Substitutions in an antibody Fv against a PIN family toxin

The target is a putative toxin-antitoxin system toxin component, PIN family, from Chloroflexota: MLLVVLDTNVLVSGLLTQKSWPAKILDLIMGDHIQVAYDDRILGEYEEVVSRPELHIPPPRMLAVIDHIELAGKFVECEPLPTEGYVDPDDIMFAEVFITSNADALITGNLRHYKPLLKQDALVLSPAQFMERFFPKQA

The starting Fv, numbered sequentially along each chain: VH: QVQLVQSGAEVKKPGASVKVSCKAFGYTFTKYSMHWVRQAPGQGLEWVGWIDADKGQTNYAQKFQGRVTMTRDTSISTAYMELSRLRSDDTAVYYCARGRPGGGALDIWGQGTMVTVSS VL: DIQMTQSPSSVSASVGDRVTIACRASESVGDLLNWYQQRPGKAPQLLIYAADVLGSGVPSRFSGSGSGTDFTLTINSLQPEDFATYYCQQKNVSPYTFGGGTKLEIK

Predicted structure:
């Protein structure tokens, strides 16, 4: 079973669409083909962002996915990383969990937000790249 | 020093096959993907496909499906591209290029292999 | 397939000039847009990846910008060695298509 760190923007995009790569990734998470690594900060951001009324995400759908991530995911406690080079400081927690959990990939719509990881050749992937690499028959 | 060294130029007749090699130096071969890109004389770059050096998984542009086979031999850090049923519009320089892990790009390129298909 | 359209197809400029090259994708590629430089008779070389991250050893006079469908490469003090053809490439969805190229000629 693959272990991933899921940037909030991928979670949101998957909840808002039905046939996108983010939506397929959520289906694989709900089917236990992919496990999500997280900490309290990431789970809190998931809950806060998907609850925003302007997104119009149906509450049963958002609750099912978030509850599954919490129940079936891998909780980790992280050591802080240097903040230098990260465009958005709120993204550092995804990089910290990625390194601490030894996840197979970090999935994000904003790869340039993870420049320190990119420069280290870390596996930071878009949803499309992730699907092509790990689930090519469904891509 | 990191580099990719390709096999020498080939001249082929239509209907034949060609197999180009790409030997990697100075890095852990299985950590990166290998892409193949071609360039017809006076033309732009055209992506052919890629191979995962570790697992051997391939992905080909639809245009080449059924005619291209990409392989690798991890014991000698070498990737191969074989193109069959050659036709004159396959005349091009064929490059191998290392794909960085993650969202990276093709950061190291071979010198290119000229494949000429003529009757 | 995602079509990548570059403009202009060629440009002529003087040493010291600022040059911009545009690349447009037929559908969103996020920030998965790379730029390559190809000098005459040579293999391409990575210039920029992830829309705006400089490749190793690339001079700071090169910069990239954009996201989604519209991207720009900028050279901020054209040098004689910048005579080359420049290609964009999307690497979000295979086939990882290239733009048609922009030939930069130095006066």
């Amino acid at each position: 079973m693959l272990l991933v760190v899921l940037d909030t923007n991928v979670l949101v995009s998957g909840l808002l669409t039905q046939k996108s790569w983010p939506a397929k990734i959520l289906d694989l998470i709900m089917g236990d083909h992919i496990q999500v690594a997280y900490d309290d900060r990431i789970l809190g951001e998931y809950e806060e962002v998907v609850s925003r009324p302007e997104l119009h995400i149906p509450p049963p759908r958002m609750l099912a996915v978030i509850d599954h991530i919490e129940l079936a995911g891998k909780f980790v406690e992280c050591e802080p990383l240097p903040t230098e080079g990260y465009v958005d400081p709120d993204d550092i927690m995804f990089a910290e969990v990625f390194i601490t959990s030894n996840a197979d990939a970090l999935i994000t719509g904003n790869l340039r937000h993870y420049k320190p990881l990119l420069k280290q050749d870390a596996l930071v992937l878009s949803p499309a790249q992730f699907m092509e690499r790990f689930f090519p028959k469904q891509a | 020093q990191v580099q990719l060294v390709q096999s020498g130029a080939e001249v082929k007749k239509p209907g034949a096959s060609v197999k180009v090699s790409c030997k990697a130096f100075g890095y852990t071969f299985t950590k990166y993907s290998m892409h193949w890109v071609r360039q017809a004389p006076g033309q732009g770059l055209e992506w052919v496909g890629w191979i995962d050096a570790d697992k051997g998984q391939t992905n080909y542009a639809q245009k080449f499906q059924g005619r291209v086979t990409m392989t690798r031999d991890t014991s000698i850090s070498t990737a191969y591209m074989e193109l069959s049923r050659l036709r004159s519009d396959d005349t091009a320089v064929y490059y191998c290029a290392r794909g960085r892990p993650g969202g990276g790009a093709l950061d190291i390129w071979g010198q290119g292999t000229m494949v000429t298909v003529s009757s | 397939d995602i079509q990548m359209t570059q403009s202009p197809s060629s440009v002529s400029a003087s040493v010291g000039d600022r040059v911009t090259i545009a690349c447009r994708a037929s559908e969103s590629v996020g920030d998965l847009l790379n730029w390559y430089q190809q000098r005459p008779g040579k293999a391409p070389q990575l210039l920029i990846y992830a829309a705006d991250v400089l490749g190793s050893g690339v001079p700071s006079r090169f910069s990239g910008s954009g996201s989604g469908t519209d991207f720009t490469l900028t050279i901020n003090s054209l040098q004689p060695e910048d005579f080359a053809t420049y290609y964009c490439q999307q690497k979000n969805v295979s086939p990882y298509t290239f733009g048609g190229g922009t030939k930069l000629e130095i006066k």

Every structure here is a prediction, and every verdict on binding is computed rather than measured.

What does heavy-chain P101R, in CDR-H3, do to the starting design? It is disfavored by the calculation. Proline rests against target D121, and arginine keeps that contact while adding a hydrogen bond from its backbone. Heavy-chain G102 also gains a backbone bond with target A122. However, light-chain D31 and N92 lose hydrogen bonds to target R112 and S126, respectively, so freeing this loop from proline may cost contacts elsewhere. The start remains the running best.

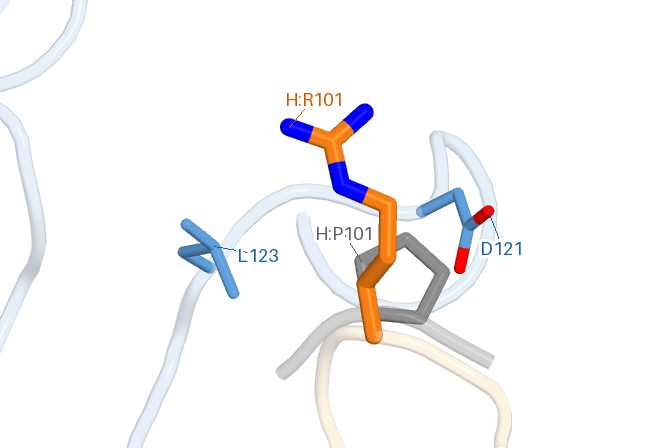
Heavy-chain P101R near target D121 and L123, with the old side chain gray, the new one orange and target residues blue. In every panel, a dashed line is a polar contact in that particular model; the text goes by what most predictions agree on, which may be fewer bonds.

What about heavy-chain P101R + light-chain L32V? The calculation favors this pair, which becomes the running best. The arginine again lies against target D121. In CDR-L1, the shorter valine keeps leucine's contact with target L111 but gives up Q129. Light-chain A50, D52 and V53 settle against target R112, although light-chain D31 loses its salt bridge there. Only the valine separates this step from the previous one, so it makes the difference alongside the arginine, perhaps by letting CDR-L2 approach more closely.

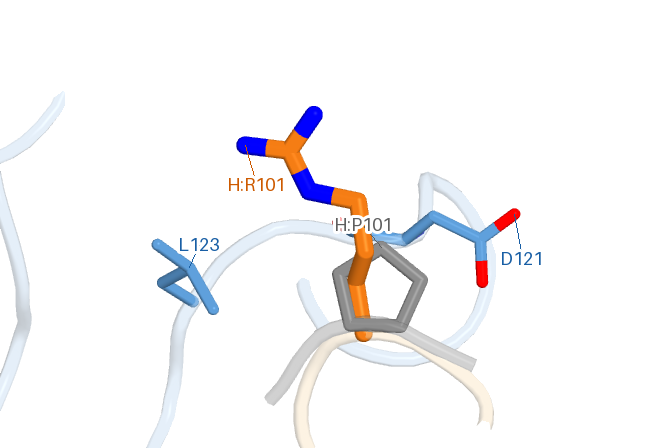
Heavy-chain P101R beside target D121 and L123.

Does heavy-chain Q57N, in CDR-H2, change the picture? The calculation rates it about the same, and glutamine stays. Shortening the amide side chain removes its contact with target P136 and leaves it without a steady partner. Elsewhere, heavy-chain G102 gains a backbone bond with target A122, while light-chain D52 loses its salt bridge to target K115. Either these shifts cancel or they matter little.

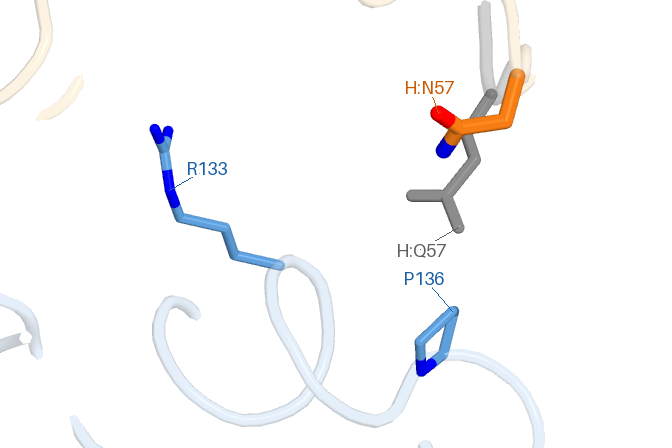
Heavy-chain Q57N with target R133 and P136.

How does heavy-chain D52M + K55D fare in the same loop? It is favored, and both substitutions join the running best. Neither original residue has a steady target contact. Afterwards, the methionine just grazes target R133 and the new aspartate still has no partner. A more negative loop with a flexible hydrophobic side chain might suit that arginine, but the contacts explain little, and neither substitution can be credited alone.

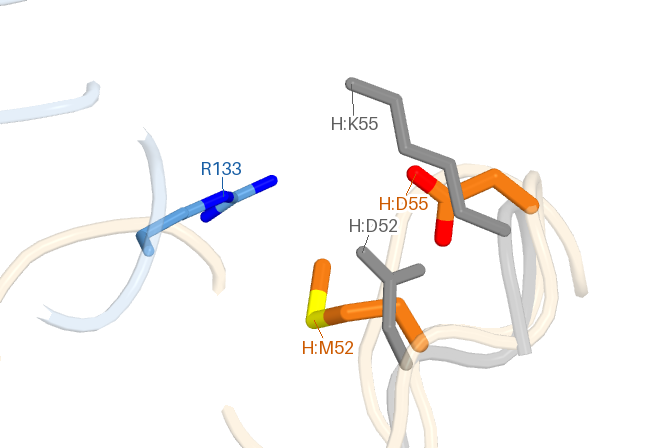
Heavy-chain D52M + K55D with target R133.

What happens with heavy-chain W50R + light-chain Y96R? The calculation disfavors the pair. Both aromatic rings, in CDR-H2 and CDR-L3, lie against target E132, and the tyrosine also hydrogen-bonds to it. Light-chain R96 makes a salt bridge instead, but heavy-chain R50 hardly reaches the glutamate, and light-chain S94 loses its bond to it. Two neighboring positive charges may be a poor exchange for rings and neutral donors, even beside an acid.

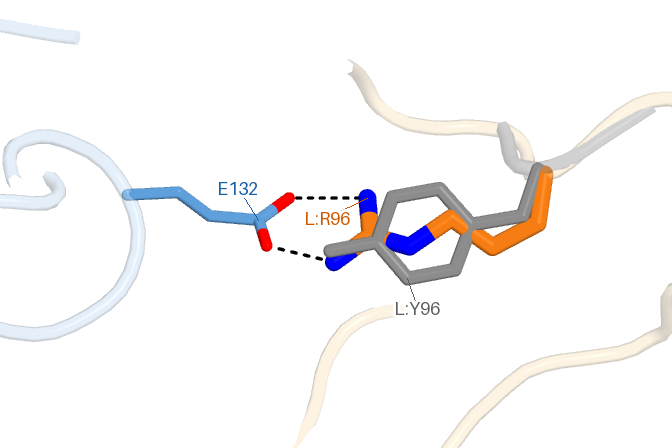
Light-chain Y96R with target E132.

How does heavy-chain R100K + light-chain N92Y compare with the running best? It is strongly disfavored. In CDR-H3, lysine preserves both the salt bridge with target D121 and the hydrogen bond to the backbone of target L118. In CDR-L3, tyrosine loses asparagine's hydrogen bond to target S126 and only skims S126, A128 and Q129. That casts suspicion on the tyrosine, though this step does not isolate it.

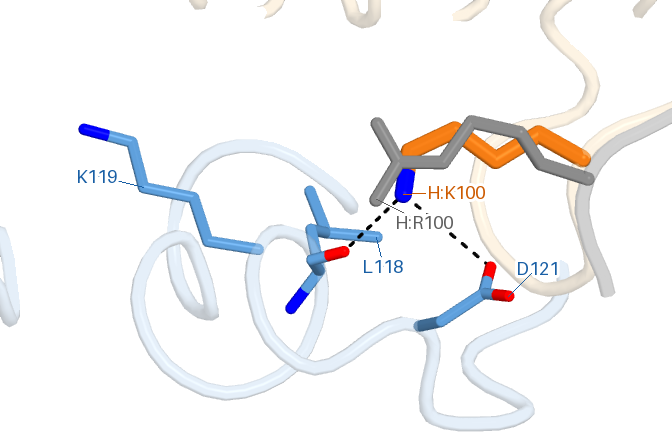
Heavy-chain R100K with target L118, K119 and D121.

What comes of light-chain V32Y + Y96G? This pair is disfavored by the calculation. The new tyrosine reaches well beyond valine's contact with target L111, touching S126 and Q129 and bonding to the backbones of T108 and S126. Yet light-chain D31 loses its packing against target N110 and L111, and glycine gives up both the ring contact and the hydrogen bond with target E132. Either loss could outweigh the gains.

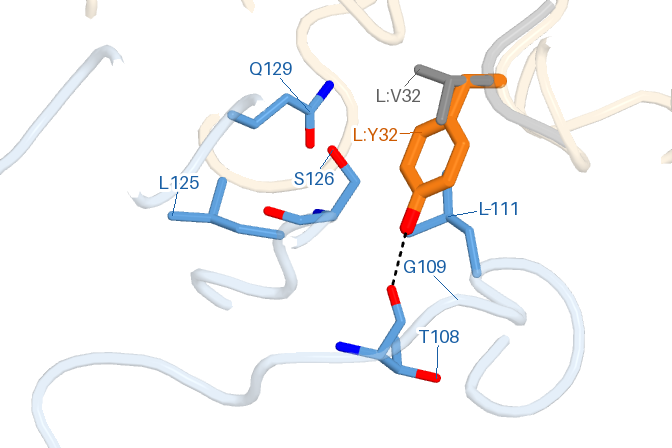
Light-chain V32Y with target T108, L111, S126 and Q129.

Where does light-chain D31Y + D52L land? The calculation disfavors it heavily. In the running best, light-chain D31 in CDR-L1 nestles against target N110, L111 and R112 and bonds to the backbone there, while light-chain D52 in CDR-L2 forms salt bridges with target R112 and K115. The variant cannot be placed reliably, so its contacts are unknown. Removing two acids that face a basic patch is a plausible cause.

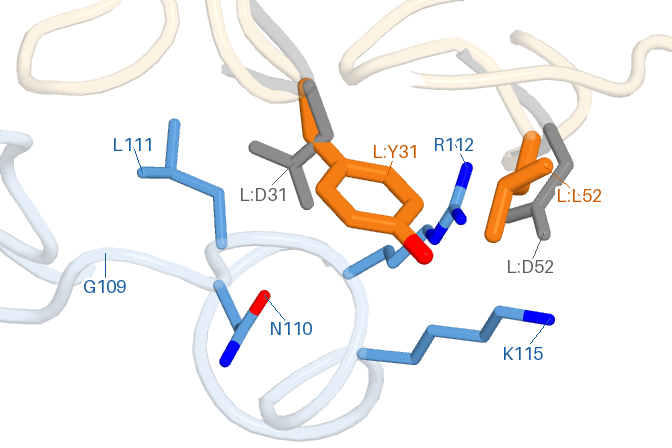
Light-chain D31Y + D52L laid onto the earlier design's pose, near target N110, L111, R112 and K115.

And light-chain D31I + V53Y? This too is strongly disfavored, and its modelled placement is too uncertain to interpret. Isoleucine's side chain cannot make aspartate's hydrogen bonds to the target backbone, and tyrosine adds bulk where the CDR-L2 valine meets target R112 and K115. This step and the previous one both remove light-chain D31, which suggests that it is an anchor, although it is never changed alone.

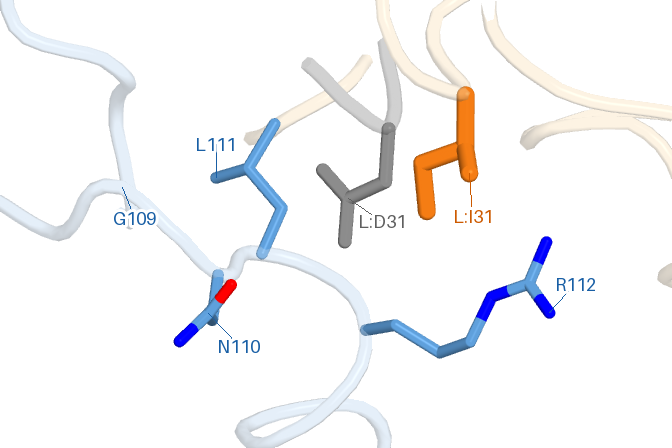
Light-chain D31I with target G109, N110, L111 and R112.

What is the effect of light-chain V53H + K91Q? The calculation has no clear preference, so neither is kept. Histidine retains valine's contact with target K115 but not R112. The CDR-L3 glutamine bonds to target Q129 through its backbone, just as lysine does. Among other shifts, light-chain D31 gains a salt bridge with target R112 while heavy-chain R100 loses one with target D121, so the changes may roughly balance.

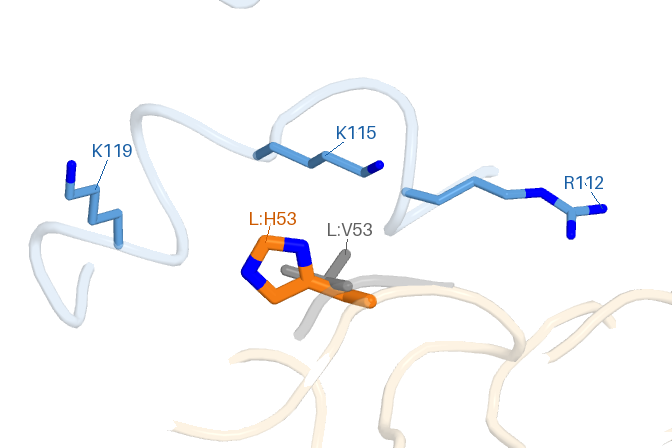
Light-chain V53H with target R112, K115 and K119.

How does heavy-chain R100Y do on its own? It is disfavored. Arginine's salt bridge with target D121 and its hydrogen bond to the backbone of target L118 both disappear, leaving a ring that only brushes the aspartate. The cost could come from the lost bonds or from fitting a rigid aromatic group here, and this step cannot distinguish the two.

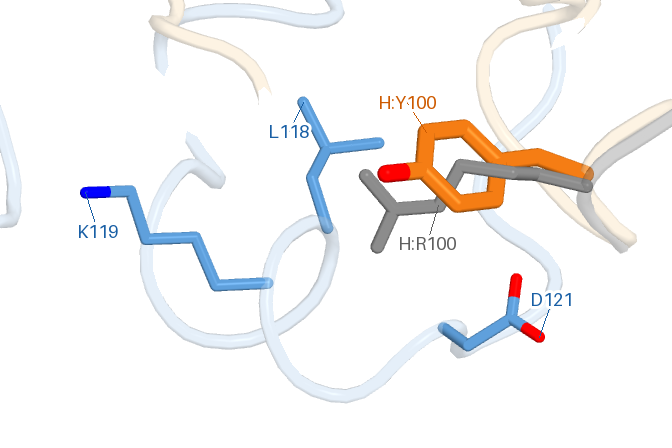
Heavy-chain R100Y with target L118, K119 and D121.

What, then, of heavy-chain R100G? It comes out about level with the running best, which keeps its arginine. Glycine loses the same bonds as tyrosine and has only a faint contact with target D121. Those bonds therefore seem dispensable, or glycine's flexibility makes up for them. Tyrosine's penalty more likely reflects its shape and bulk.

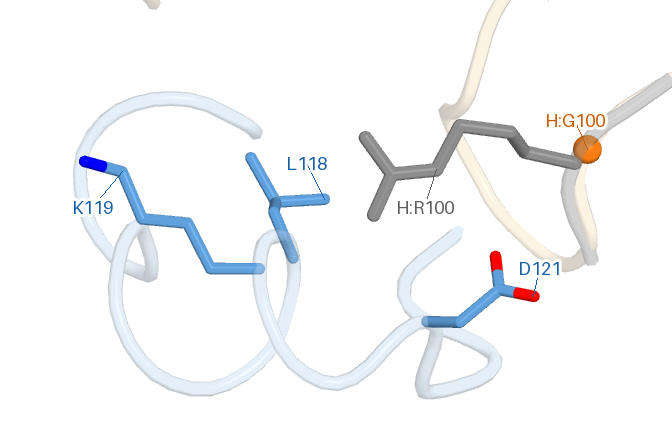
Heavy-chain R100G with target L118, K119 and D121.

How is light-chain Y49W + N92H judged? It is disfavored by a wide margin. The framework tryptophan sits more firmly against target L118 than tyrosine does. Histidine, however, trades asparagine's hydrogen bond to target S126 for glancing contacts with S126, A128 and Q129. This echoes light-chain N92Y and suggests that the site prefers a small amide to a ring, though both rings arrive with a second substitution.

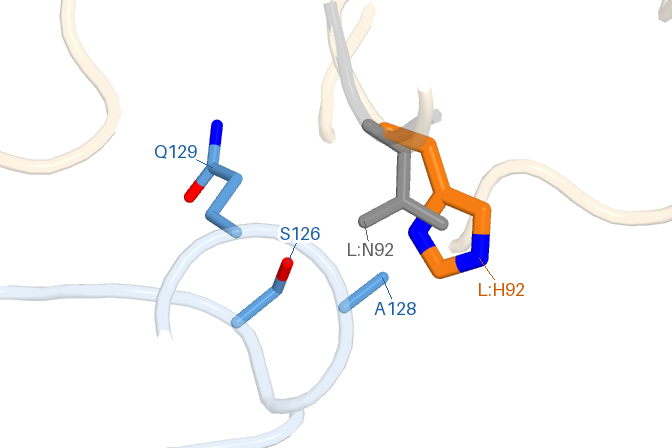
Light-chain N92H with target S126, A128 and Q129.

What does heavy-chain Q57Y bring? The calculation disfavors it. In the running best, glutamine only lightly touches target E132, R133 and P136. Tyrosine lies against the proline, and heavy-chain W50 gains a hydrogen bond to target E132, so the contacts do not explain the result. Since the smaller asparagine makes little difference here, bulk may be the problem.

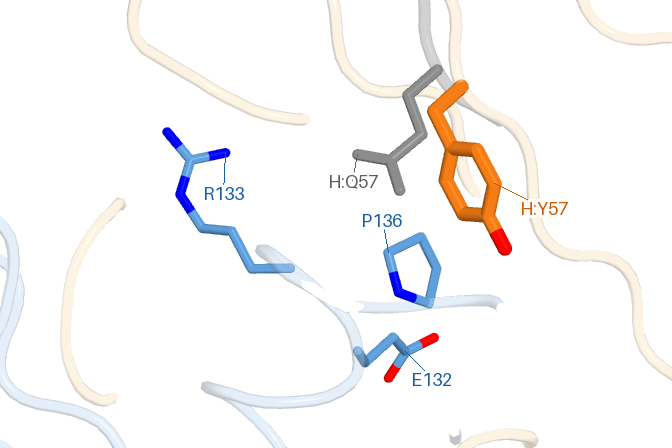
Heavy-chain Q57Y with target E132, R133 and P136.

What follows from light-chain A50V + D52W, both in CDR-L2? The pair is disfavored. Valine extends alanine's contact with target R112 to L111 and L118. Tryptophan still leans on target R112 but cannot form aspartate's salt bridges with R112 and K115. Losing the acid at this basic patch may outweigh both the added packing and the new salt bridges from heavy-chain D54 and D55 to target R133.

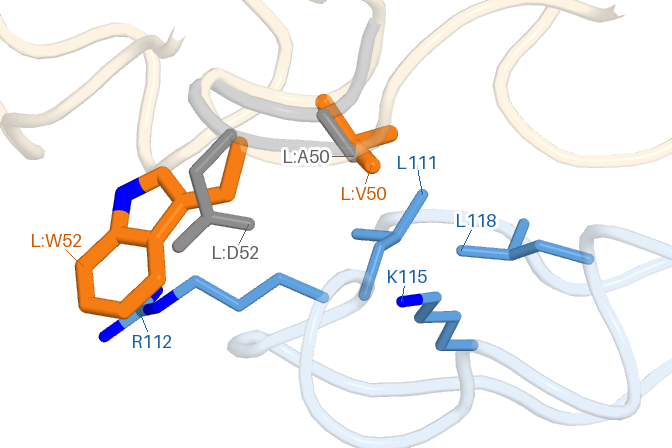
Light-chain A50V + D52W with target L111, R112, K115 and L118.

How does light-chain K91N, in CDR-L3, fare? It is favored by the calculation and enters the running best. The backbone bond from this position to target Q129 persists. Heavy-chain G103 gains a backbone bond to that same glutamine and light-chain S94 gains one to target E132, while heavy-chain W50 loses its packing there. The benefit seems indirect, with a shorter, neutral side chain letting nearby loops settle. Glutamine, also neutral, shows no gain alongside light-chain V53H, so length may matter.

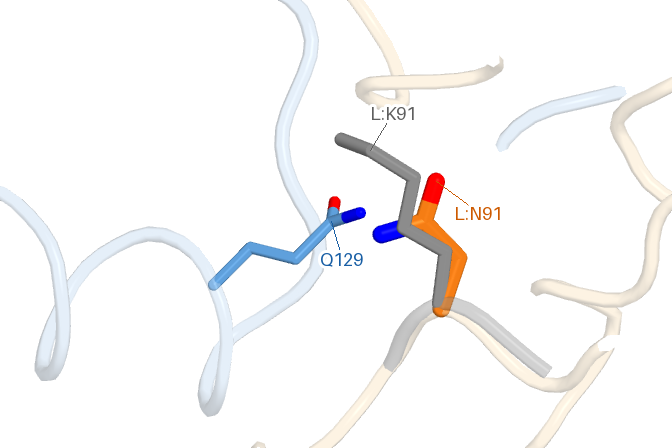
Light-chain K91N with target Q129.

What does light-chain V32W do to this design? The calculation disfavors it, and valine stays. Tryptophan spreads from target L111 across L125, S126 and Q129. Meanwhile light-chain D52 and V53 lose their packing against target R112, and heavy-chain R100 loses its salt bridge with target D121. As with leucine and tyrosine here, a larger side chain touches more of the target but appears to hinder its neighbors.

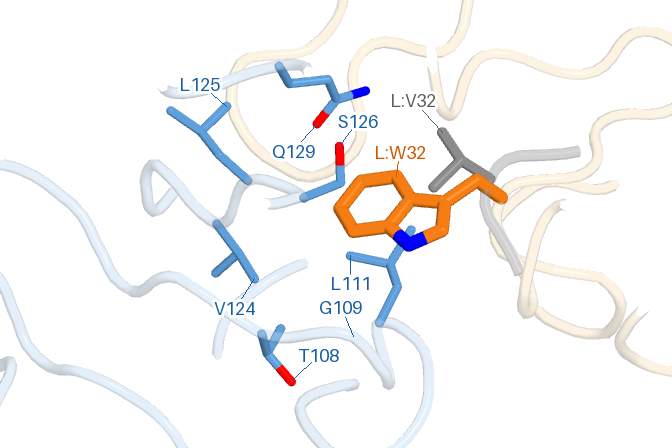
Light-chain V32W with target L111, L125, S126 and Q129.

The overall best, strongly favored over the start, carries heavy-chain D52M + K55D + P101R and light-chain L32V + K91N: VH: QVQLVQSGAEVKKPGASVKVSCKAFGYTFTKYSMHWVRQAPGQGLEWVGWIMADDGQTNYAQKFQGRVTMTRDTSISTAYMELSRLRSDDTAVYYCARGRRGGGALDIWGQGTMVTVSS VL: DIQMTQSPSSVSASVGDRVTIACRASESVGDVLNWYQQRPGKAPQLLIYAADVLGSGVPSRFSGSGSGTDFTLTINSLQPEDFATYYCQQNNVSPYTFGGGTKLEIK

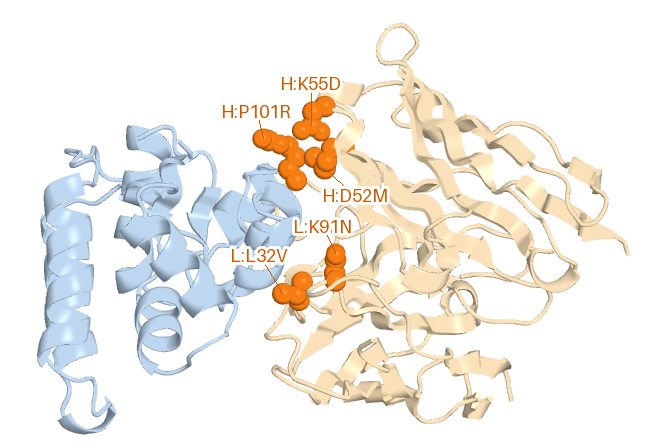
The whole final complex, with the target pale blue, the binder pale orange and side chains that differ from the start as orange spheres.

Against this target, the predictions favor a light chain that meets the basic patch around target R112 and K115 with acids and compact side chains. Light-chain D31 bonds to the target backbone, D52 supplies a salt bridge, and V32, A50 and V53 pack closely without apparent crowding. In CDR-L3, they favor small amides at light-chain 91 and 92, beside target Q129 and S126, and the hydroxyls of light-chain S94 and Y96 at target E132.

On the heavy-chain side, G102 and G103 pair with the backbone of target A122 and V124, while heavy-chain Y32, R100 and R101 surround target D121. Glycine serves about as well at heavy-chain 100, and the arginine at 101 is favored only together with light-chain V32. Heavy-chain M52, favored as a pair with D55, rests against target R133.

The predictions argue against aromatic rings at heavy-chain 57 and 100 and at light-chain 32. On the less certain evidence of paired substitutions, they also argue against removing the acids at light-chain 31 and 52, putting a ring at light-chain 92, or replacing the aromatics around target E132 with arginines. Extra contacts from a larger side chain are, on their own, a poor guide to predicted binding.